# Reading a Charged, Greasy Strand Face: Binder Design Against an SRPBCC Family Protein

How does a small helical protein hold on to a surface that is greasy and charged at once? The target here, an SRPBCC family protein, offers a face built mostly from strands. Leucine, alanine, tryptophan and phenylalanine side chains invite nonpolar contact, but arginines and glutamates stand among them. A binder must cover the greasy patches without burying charges that have no partner.

Structures and outcomes alike are computed, by comparing how a prediction model rates each interface, and none is measured. Whether any of these designs really binds is unknown.

Target sequence: MSEYKASRAMAAPPGQVFDEASDPRTMERWLPRELHIEAQRPPAVTVSHGPDAERERALLRVERDRLRLEWGTRDSGRYAGWLQVTGGASGTSEVTVHLAFSDPATAPPAWQVETELRQSLDRLADQVRLRTRHPA

Starting binder, 72 residues: SDKRFSIALNKLRELVEEGKIPESMFEFLDVMAEWAREDGLEGFFFNVAKQAMESYGLSEEYEKLKKKLEKV

The binder's second and third helices carry the contacts. Each variant below is compared with the template, meaning the best design so far. Try to guess each outcome before reading on.

## The aromatic contacts: Phe28 and Phe44

Phe28, on the binder's second helix, lies against the target's Leu59, Arg61, Glu70 and Trp71. What happens with p.Phe28Tyr, which keeps the ring and adds a hydroxyl?

Result: the variant ranks far lower, and Phe28 stays. The model gives no trustworthy placement for Tyr28, so the contacts don't explain why one added hydroxyl costs so much in this template.

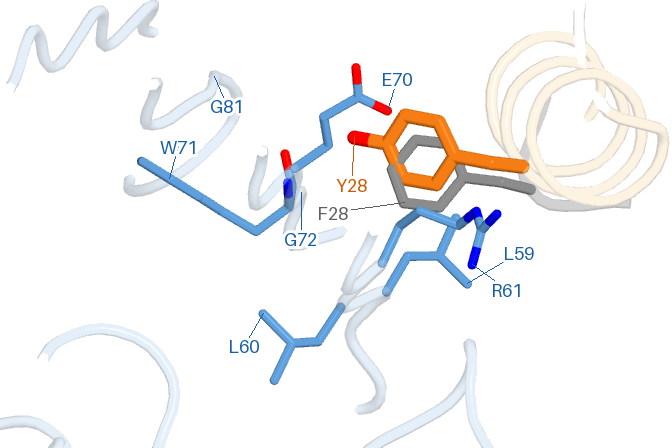
p.Phe28Tyr, with the old side chain in gray, the new one in orange and target residues, including Leu59, Arg61, Glu70 and Trp71, in blue. Throughout, dashed lines are the polar contacts of just the one model drawn; a bond that most other predictions lack is treated as absent in the text.

Phe44, on the third helix, nestles among the target's Tyr79, Ala80, Ala100, Phe101 and Ser102. How does the same kind of change, p.Phe44Tyr, fare here?

Result: predicted affinity falls, though less dramatically, and the template is unchanged. Tyr44 has no reliable pose. A likely reason is that a polar hydroxyl is poorly suited to such largely nonpolar surroundings.

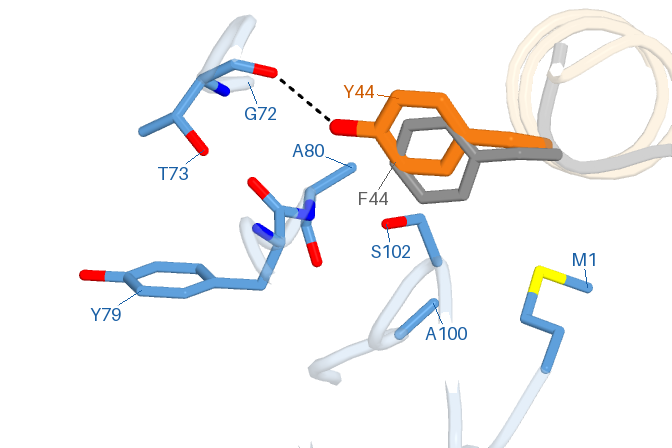
p.Phe44Tyr beside the target's Met1, Tyr79, Ala80, Ala100 and Ser102.

Back at Phe28, with the same four target neighbors, p.Phe28Leu stays greasy but gives up the ring. Is greasiness enough?

Result: it scores far below the template, which keeps Phe28. The new side chain is not placed with confidence. Leucine is smaller and not aromatic, so it probably covers less of this mixed patch.

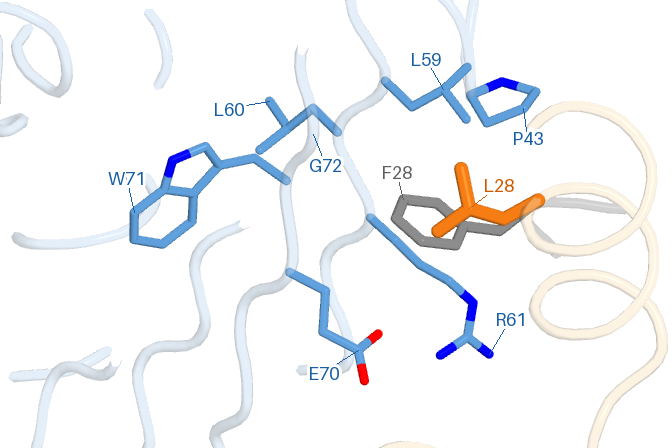
p.Phe28Leu, laid onto the earlier design's pose, near the target's Leu59, Arg61, Glu70 and Trp71.

## The polar edge and the first helix

Two changes now arrive together: p.Met25Ala + p.Ser55Asp. Met25 touches the target's Arg61, while Ser55 hydrogen-bonds to Arg66 through both backbone and side chain and rests against Arg68. Does a negative charge beside two arginines make up for a trimmed methionine?

Result: the pair comes out behind in the prediction, and neither change is kept. Neither new residue has a dependable pose. Alanine offers less surface to Arg61, which may contribute, but the two effects cannot be separated.

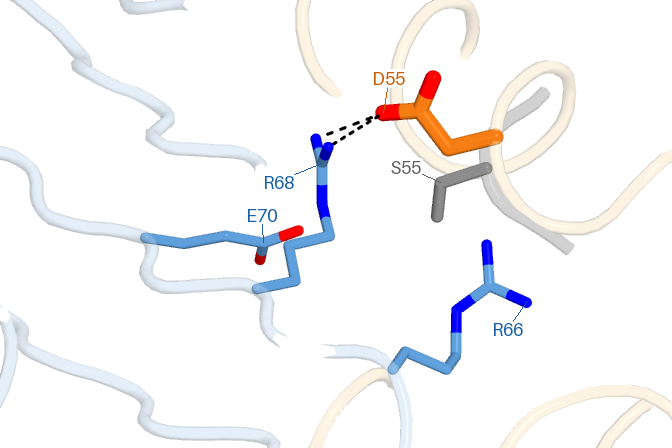
p.Ser55Asp near the target's Arg66, Arg68 and Glu70.

Arg4 sits on the binder's first helix and has no steady contact with the target. Can p.Arg4Lys, which preserves the positive charge, matter at all?

Result: it ranks far higher, and Lys4 joins the template. Lys4 still makes no steady target contact. Elsewhere, Asn47 gains a hydrogen bond to the target's Glu3 and Gln51 settles against His98, while Tyr56 loses its bond to Arg61. These shifts don't clearly account for so large a gain.

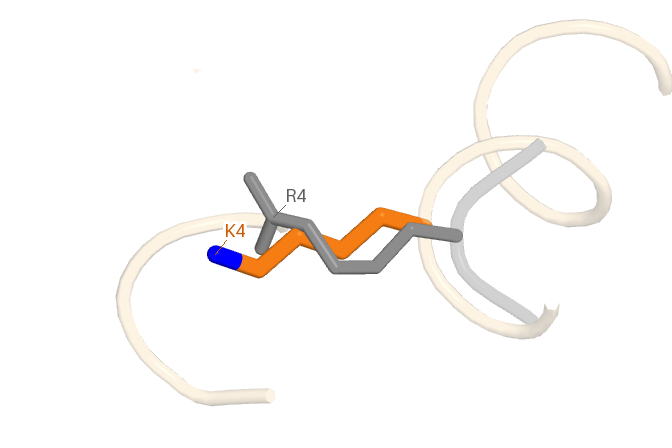
p.Arg4Lys, with no target residue close enough to be drawn.

Asp39, near the end of the second helix, forms salt bridges with the target's Arg74 and Arg78. What does p.Asp39Glu do, with the same charge on a longer side chain?

Result: predicted affinity falls sharply, so Asp39 remains. Glu39 only grazes Arg78, and both salt bridges are gone. Ser24 also loses its backbone hydrogen bond to Arg61, and Leu41 its contact with Arg78. The extra length probably places the charge less well.

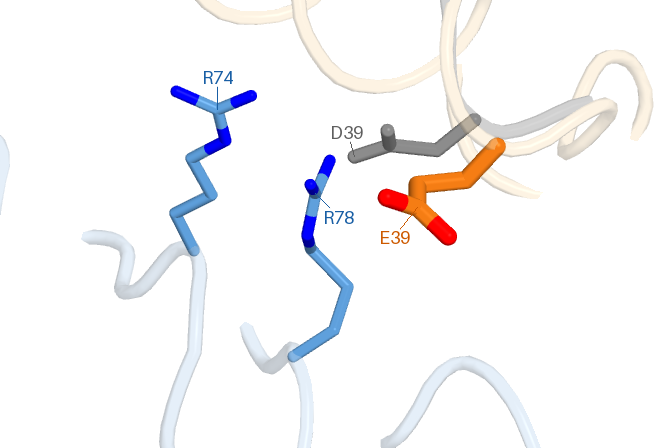
p.Asp39Glu beside the target's Arg74 and Arg78.

## The tryptophan, the loop and the third helix

Trp35 spreads over the target's Arg57, Ala58, Leu59, Thr73 and Arg74. Gly43, at the start of the third helix, just brushes Met1. In p.Trp35Tyr + p.Gly43Trp, one large ring shrinks and another appears. Is that an even trade?

Result: the variant scores far below the template, which keeps Trp35 and Gly43. Neither new side chain can be placed reliably. Tyrosine's smaller surface may be part of the cost, but the pair doesn't show which change matters more.

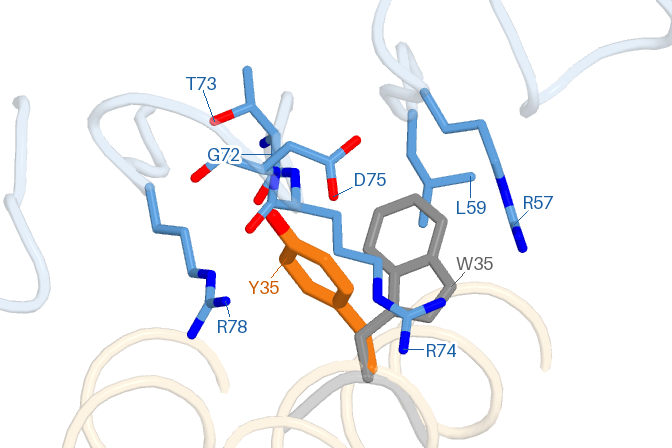
p.Trp35Tyr, laid onto the earlier design's pose, near the target's Arg57, Leu59, Thr73, Arg74 and Arg78.

Next comes p.Phe28Arg + p.Leu41Gln. Phe28 still covers Leu59, Arg61, Glu70 and Trp71, while Leu41, in the loop between the helices, touches the target's Arg78 and Ser102. Could Glu70 welcome an arginine?

Result: the pair ranks far lower, and the template stands. No confident contacts are seen for either newcomer. One plausible cost is a positive charge arriving near the target's Arg61 in place of a ring, though Gln41's share is unknown.

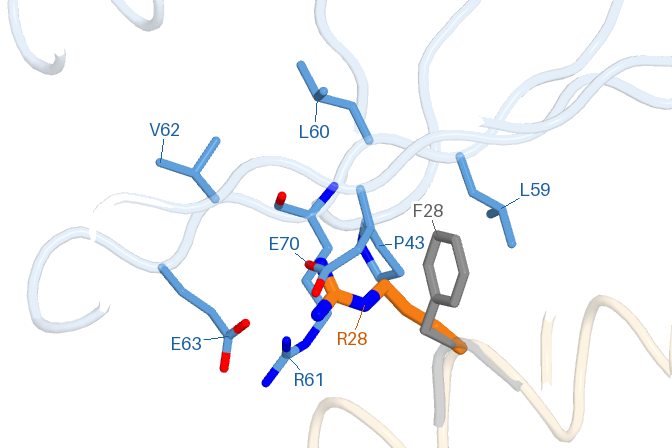
p.Phe28Arg, laid onto the earlier design's pose, near the target's Leu59, Arg61, Glu63 and Glu70.

Now consider p.Asn47Tyr + p.Ser55Asp. Asn47 touches the target's Met1 and hydrogen-bonds to Glu3. Ser55 holds Arg66 by its two hydrogen bonds and lies along Arg68. Do a larger ring and a new charge help this helix?

Result: the variant comes out far behind in the prediction, and neither change is carried forward. Yet Tyr47 reaches Met1, Glu3, Trp82 and Ala100 and keeps a hydrogen bond to Glu3, and Asp55 forms salt bridges with Arg66 and Arg68. Asp55 also sits near the target's Glu63 and Glu70, and this repulsion may count against it. The pair doesn't settle which change is responsible.

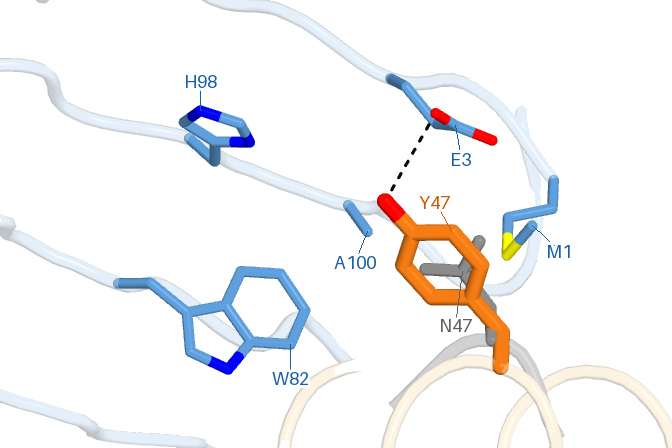
p.Asn47Tyr among the target's Met1, Glu3, Trp82, His98 and Ala100.

## Around Arg61 and Ala80

Met25 lies against the target's Arg61 and Glu70, two charged residues, and Val48 only skims Ala80. The variant p.Met25Gln + p.Val48Ile makes one side chain polar and the other slightly larger. How do the two fare together?

Result: the pair ranks higher, and both changes enter the template. Gln25 hydrogen-bonds to Arg61 and Glu70, and Ile48 now rests firmly against Ala80. A polar side chain plausibly suits the charged pair better, but the gain belongs to both changes jointly.

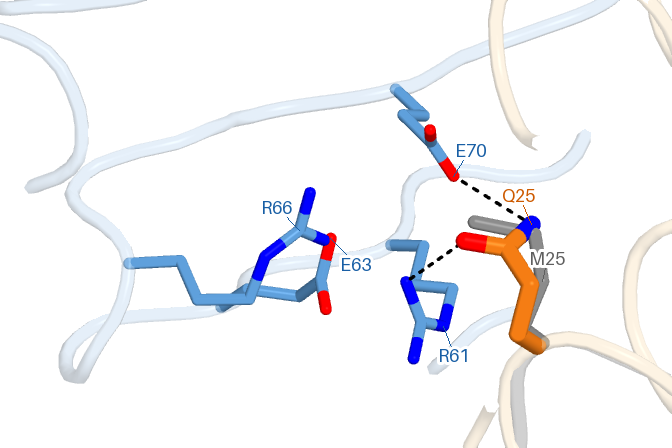
p.Met25Gln near the target's Arg61, Glu63, Arg66 and Glu70.

Ser24 hydrogen-bonds to Arg61 through backbone and side chain, and Phe28 covers its usual four target residues. What if both become acidic, as p.Ser24Asp + p.Phe28Asp?

Result: predicted affinity drops steeply, and the template keeps both residues. Neither aspartate has a trusted pose. Asp28 would replace a greasy ring with a charge near the target's Glu70, a likely penalty, but Asp24's part cannot be isolated.

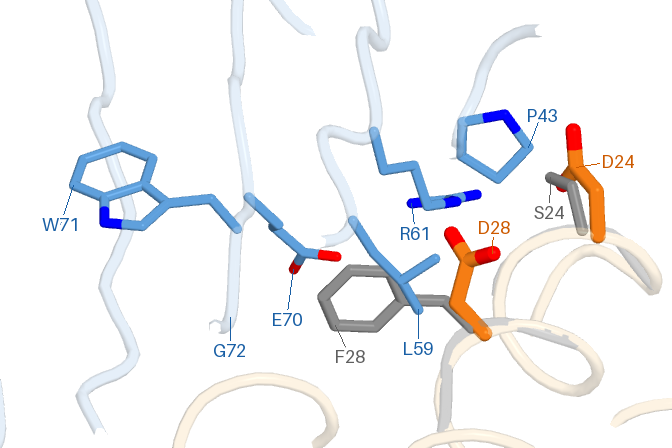
p.Ser24Asp and p.Phe28Asp, laid onto the earlier design's pose, near the target's Leu59, Arg61, Glu70 and Trp71.

Leucine returns at position 28, this time with company: p.Phe28Leu + p.Tyr56Leu. Tyr56 hydrogen-bonds to the target's Glu63 and Arg66 and lies against Arg66. Does the improved template tolerate two leucines?

Result: the variant scores far below it, and both aromatic residues stay. The new contacts are again uncertain. Leu56 cannot form side-chain hydrogen bonds, and Leu28 already ranks far lower on its own in the starting design, so how much each contributes remains open.

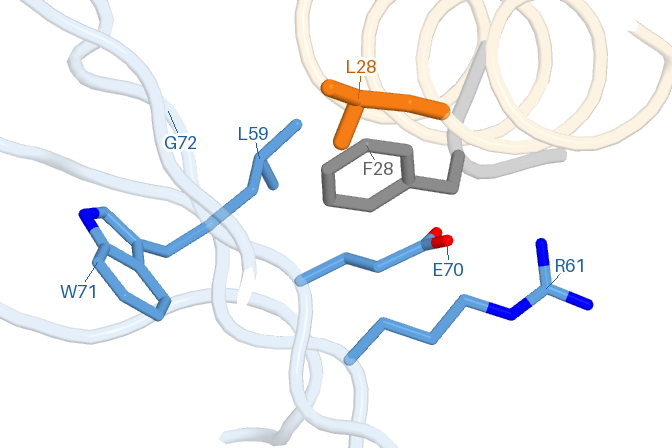
p.Phe28Leu near the target's Leu59, Arg61, Glu70 and Trp71.

## The third helix and the loop before it

Asn47 still touches Met1 and hydrogen-bonds to Glu3. What does p.Asn47Pro do within this helix?

Result: it comes out far behind in the prediction, and Asn47 remains. Pro47 keeps the contact with Met1 but not the bond to Glu3, and Gln51 leaves His98. Proline disfavors the middle of a helix, which is the likeliest reason.

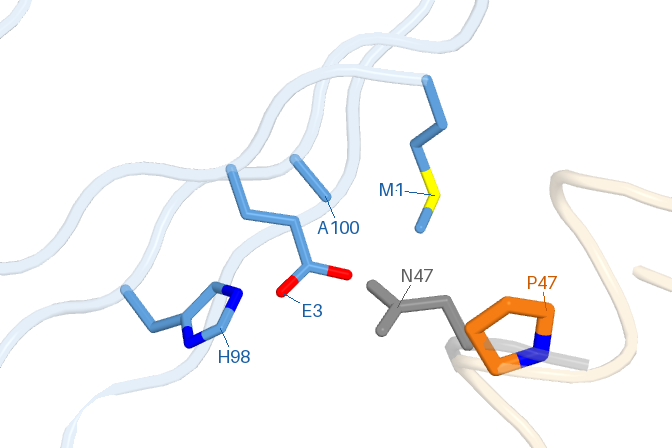
p.Asn47Pro near the target's Met1, Glu3, His98 and Ala100.

Leu41 touches Arg78 and Ser102 from the loop. Tried alone, does p.Leu41Gln find something polar to hold?

Result: it ranks level with the template, which keeps Leu41. Gln41 hydrogen-bonds to the target's Ser102, and this probably offsets the lost greasy contact. The tie also hints that Arg28 is the costlier half of the earlier pair.

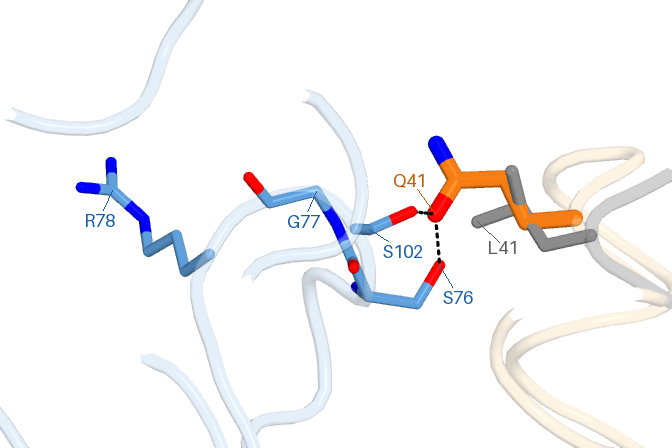
p.Leu41Gln near the target's Ser76, Gly77, Arg78 and Ser102.

Phe44 now reaches Met1, Arg78, Tyr79, Ala80, Ala100, Phe101 and Ser102. Can p.Phe44Pro, nonpolar but compact, fill that role?

Result: predicted affinity falls heavily, and Phe44 stays. Pro44 has no dependable placement. The loss of a large ring that meets so many target residues is a reasonable explanation.

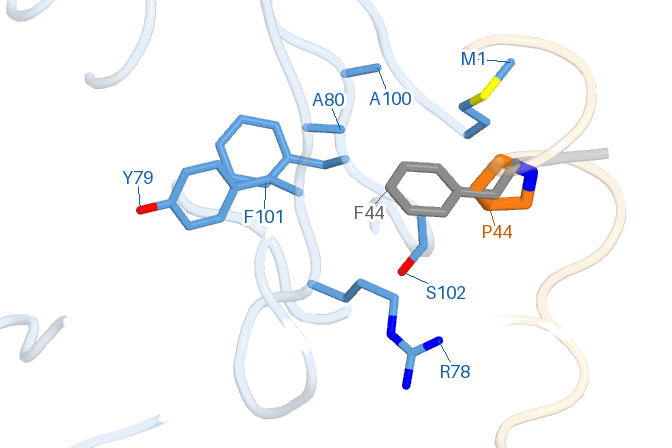
p.Phe44Pro, laid onto the earlier design's pose, near the target's Met1, Tyr79, Ala80, Ala100 and Phe101.

Position 47 comes up once more, with Asn47 still at Met1 and Glu3. What does p.Asn47Tyr do without a partner change?

Result: it scores above the template, and Tyr47 is carried forward. The ring lies against Met1, Glu3 and Ala100, although the hydrogen bond to Glu3 and Gln51's contact with His98 both disappear. Broader aromatic contact probably outweighs those losses.

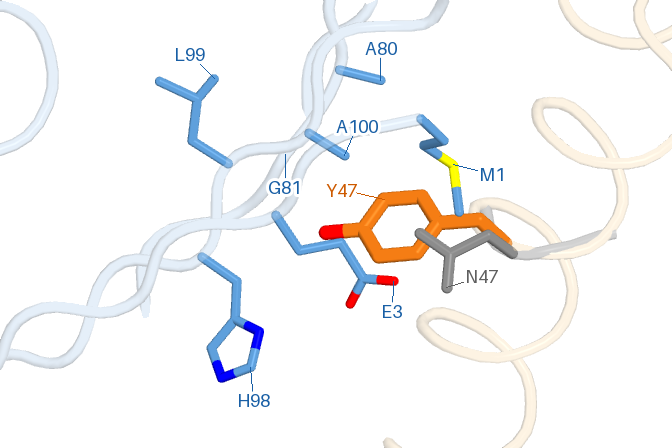
p.Asn47Tyr near the target's Met1, Glu3, His98 and Ala100.

## The second helix against the strands

Val31 sits against the target's Leu59. Does p.Val31Phe, a larger greasy side chain, gain by covering more?

Result: it ranks far lower, and Val31 stays. Phe31 does reach Pro43 as well as Leu59, and Leu41 touches Ser102, so the listed contacts don't explain the drop. Crowding by the bulkier ring is one possibility.

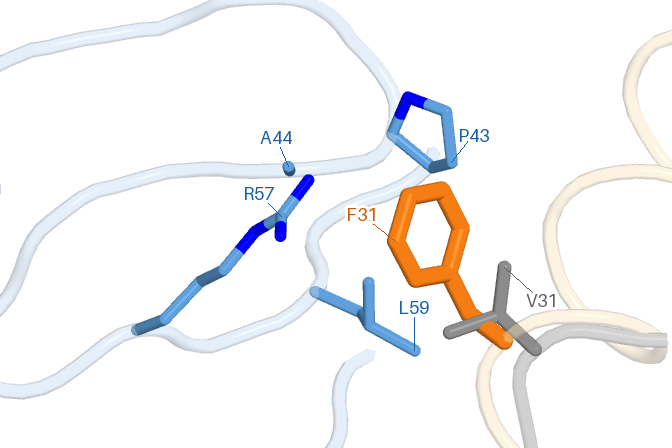
p.Val31Phe near the target's Pro43, Ala44, Arg57 and Leu59.

The opening change now meets a different template. Phe28 has the same four target neighbors, so does p.Phe28Tyr behave as it does in the starting design?

Result: this time it comes out even in the prediction, and Phe28 is retained. Tyr28 keeps all four contacts and its side chain hydrogen-bonds to the backbone of the target's Trp71 and Gly72. That bond may pay for the added polarity, and the contrast shows that a change's effect can depend on the design around it.

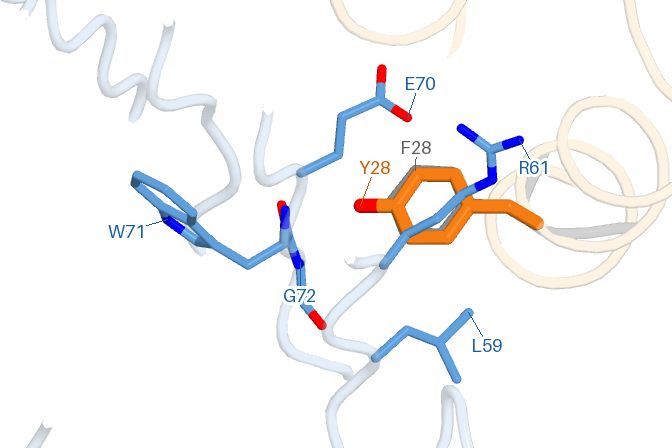
p.Phe28Tyr near the target's Leu59, Arg61, Glu70, Trp71 and Gly72.

Finally, p.Gln25Arg + p.Tyr47Glu puts charges at two positions. Gln25 hydrogen-bonds to Arg61 and Glu70, and Tyr47 lies against Met1, Glu3 and Ala100. Do the charges find partners?

Result: the variant scores far below the template, which keeps Gln25 and Tyr47. Neither new side chain is confidently placed. Arg25 would approach the target's Arg61 and Glu47 its Glu3, so repulsion is plausible at both, but the shares are unknown.

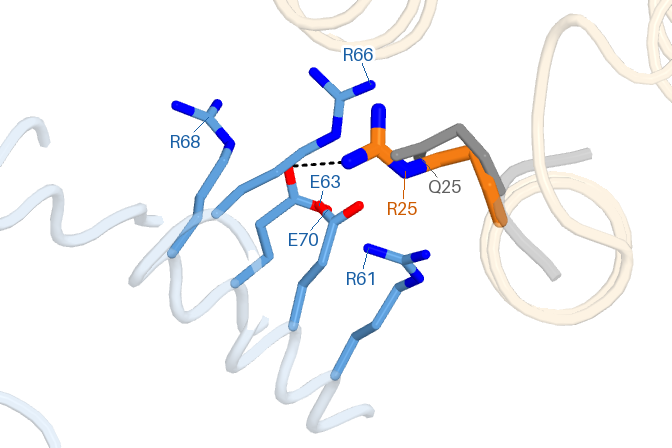
p.Gln25Arg near the target's Arg61, Glu63, Arg66, Arg68 and Glu70.

## The whole interface

The best design is therefore the template carrying p.Arg4Lys + p.Met25Gln + p.Asn47Tyr + p.Val48Ile. It ranks far higher than the starting design in the prediction.

Final binder: SDKKFSIALNKLRELVEEGKIPESQFEFLDVMAEWAREDGLEGFFFYIAKQAMESYGLSEEYEKLKKKLEKV

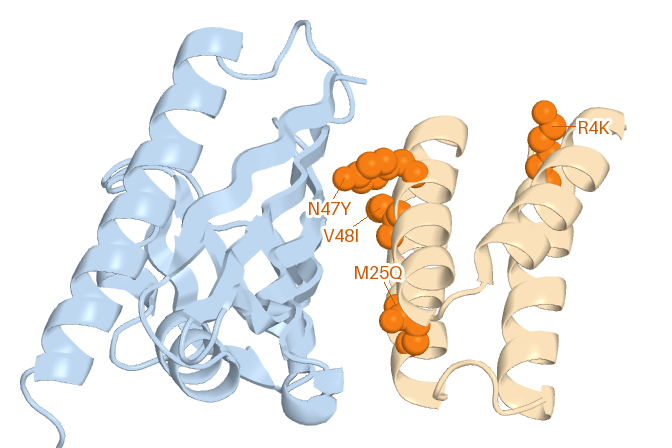
The whole final complex, with the target in pale blue, the binder in pale orange and the side chains that differ from the start as orange spheres.

What does this target want from a binder? The predictions favor an aromatic side chain at position 28, over Leu59, Arg61, Glu70 and Trp71. Phenylalanine is the steady choice, tyrosine matches it only in the later template, and leucine alone falls far behind. Position 44 favors phenylalanine over both tyrosine and proline. Tryptophan at 35 looks valuable for its breadth, though it is tested only alongside a change at 43. At 31, compact valine is favored over phenylalanine.

At the charged edge, the predictions favor aspartate at 39, facing Arg74 and Arg78, and not the longer glutamate. Glutamine at 25 suits Arg61 and Glu70, with the caveat that it arrives together with isoleucine at 48. Serine at 55 is the safer choice, since aspartate appears only in pairs that rank lower. Tyrosine at 47 is favored on its own, while proline there is not. The loop position 41 accepts leucine or glutamine equally.

Avoid, then, trading the central rings for charges, placing proline in the third helix, or assuming that more bulk means more predicted affinity. Lysine at 4 is a reminder of the limits: it is strongly favored, and the contacts don't say why.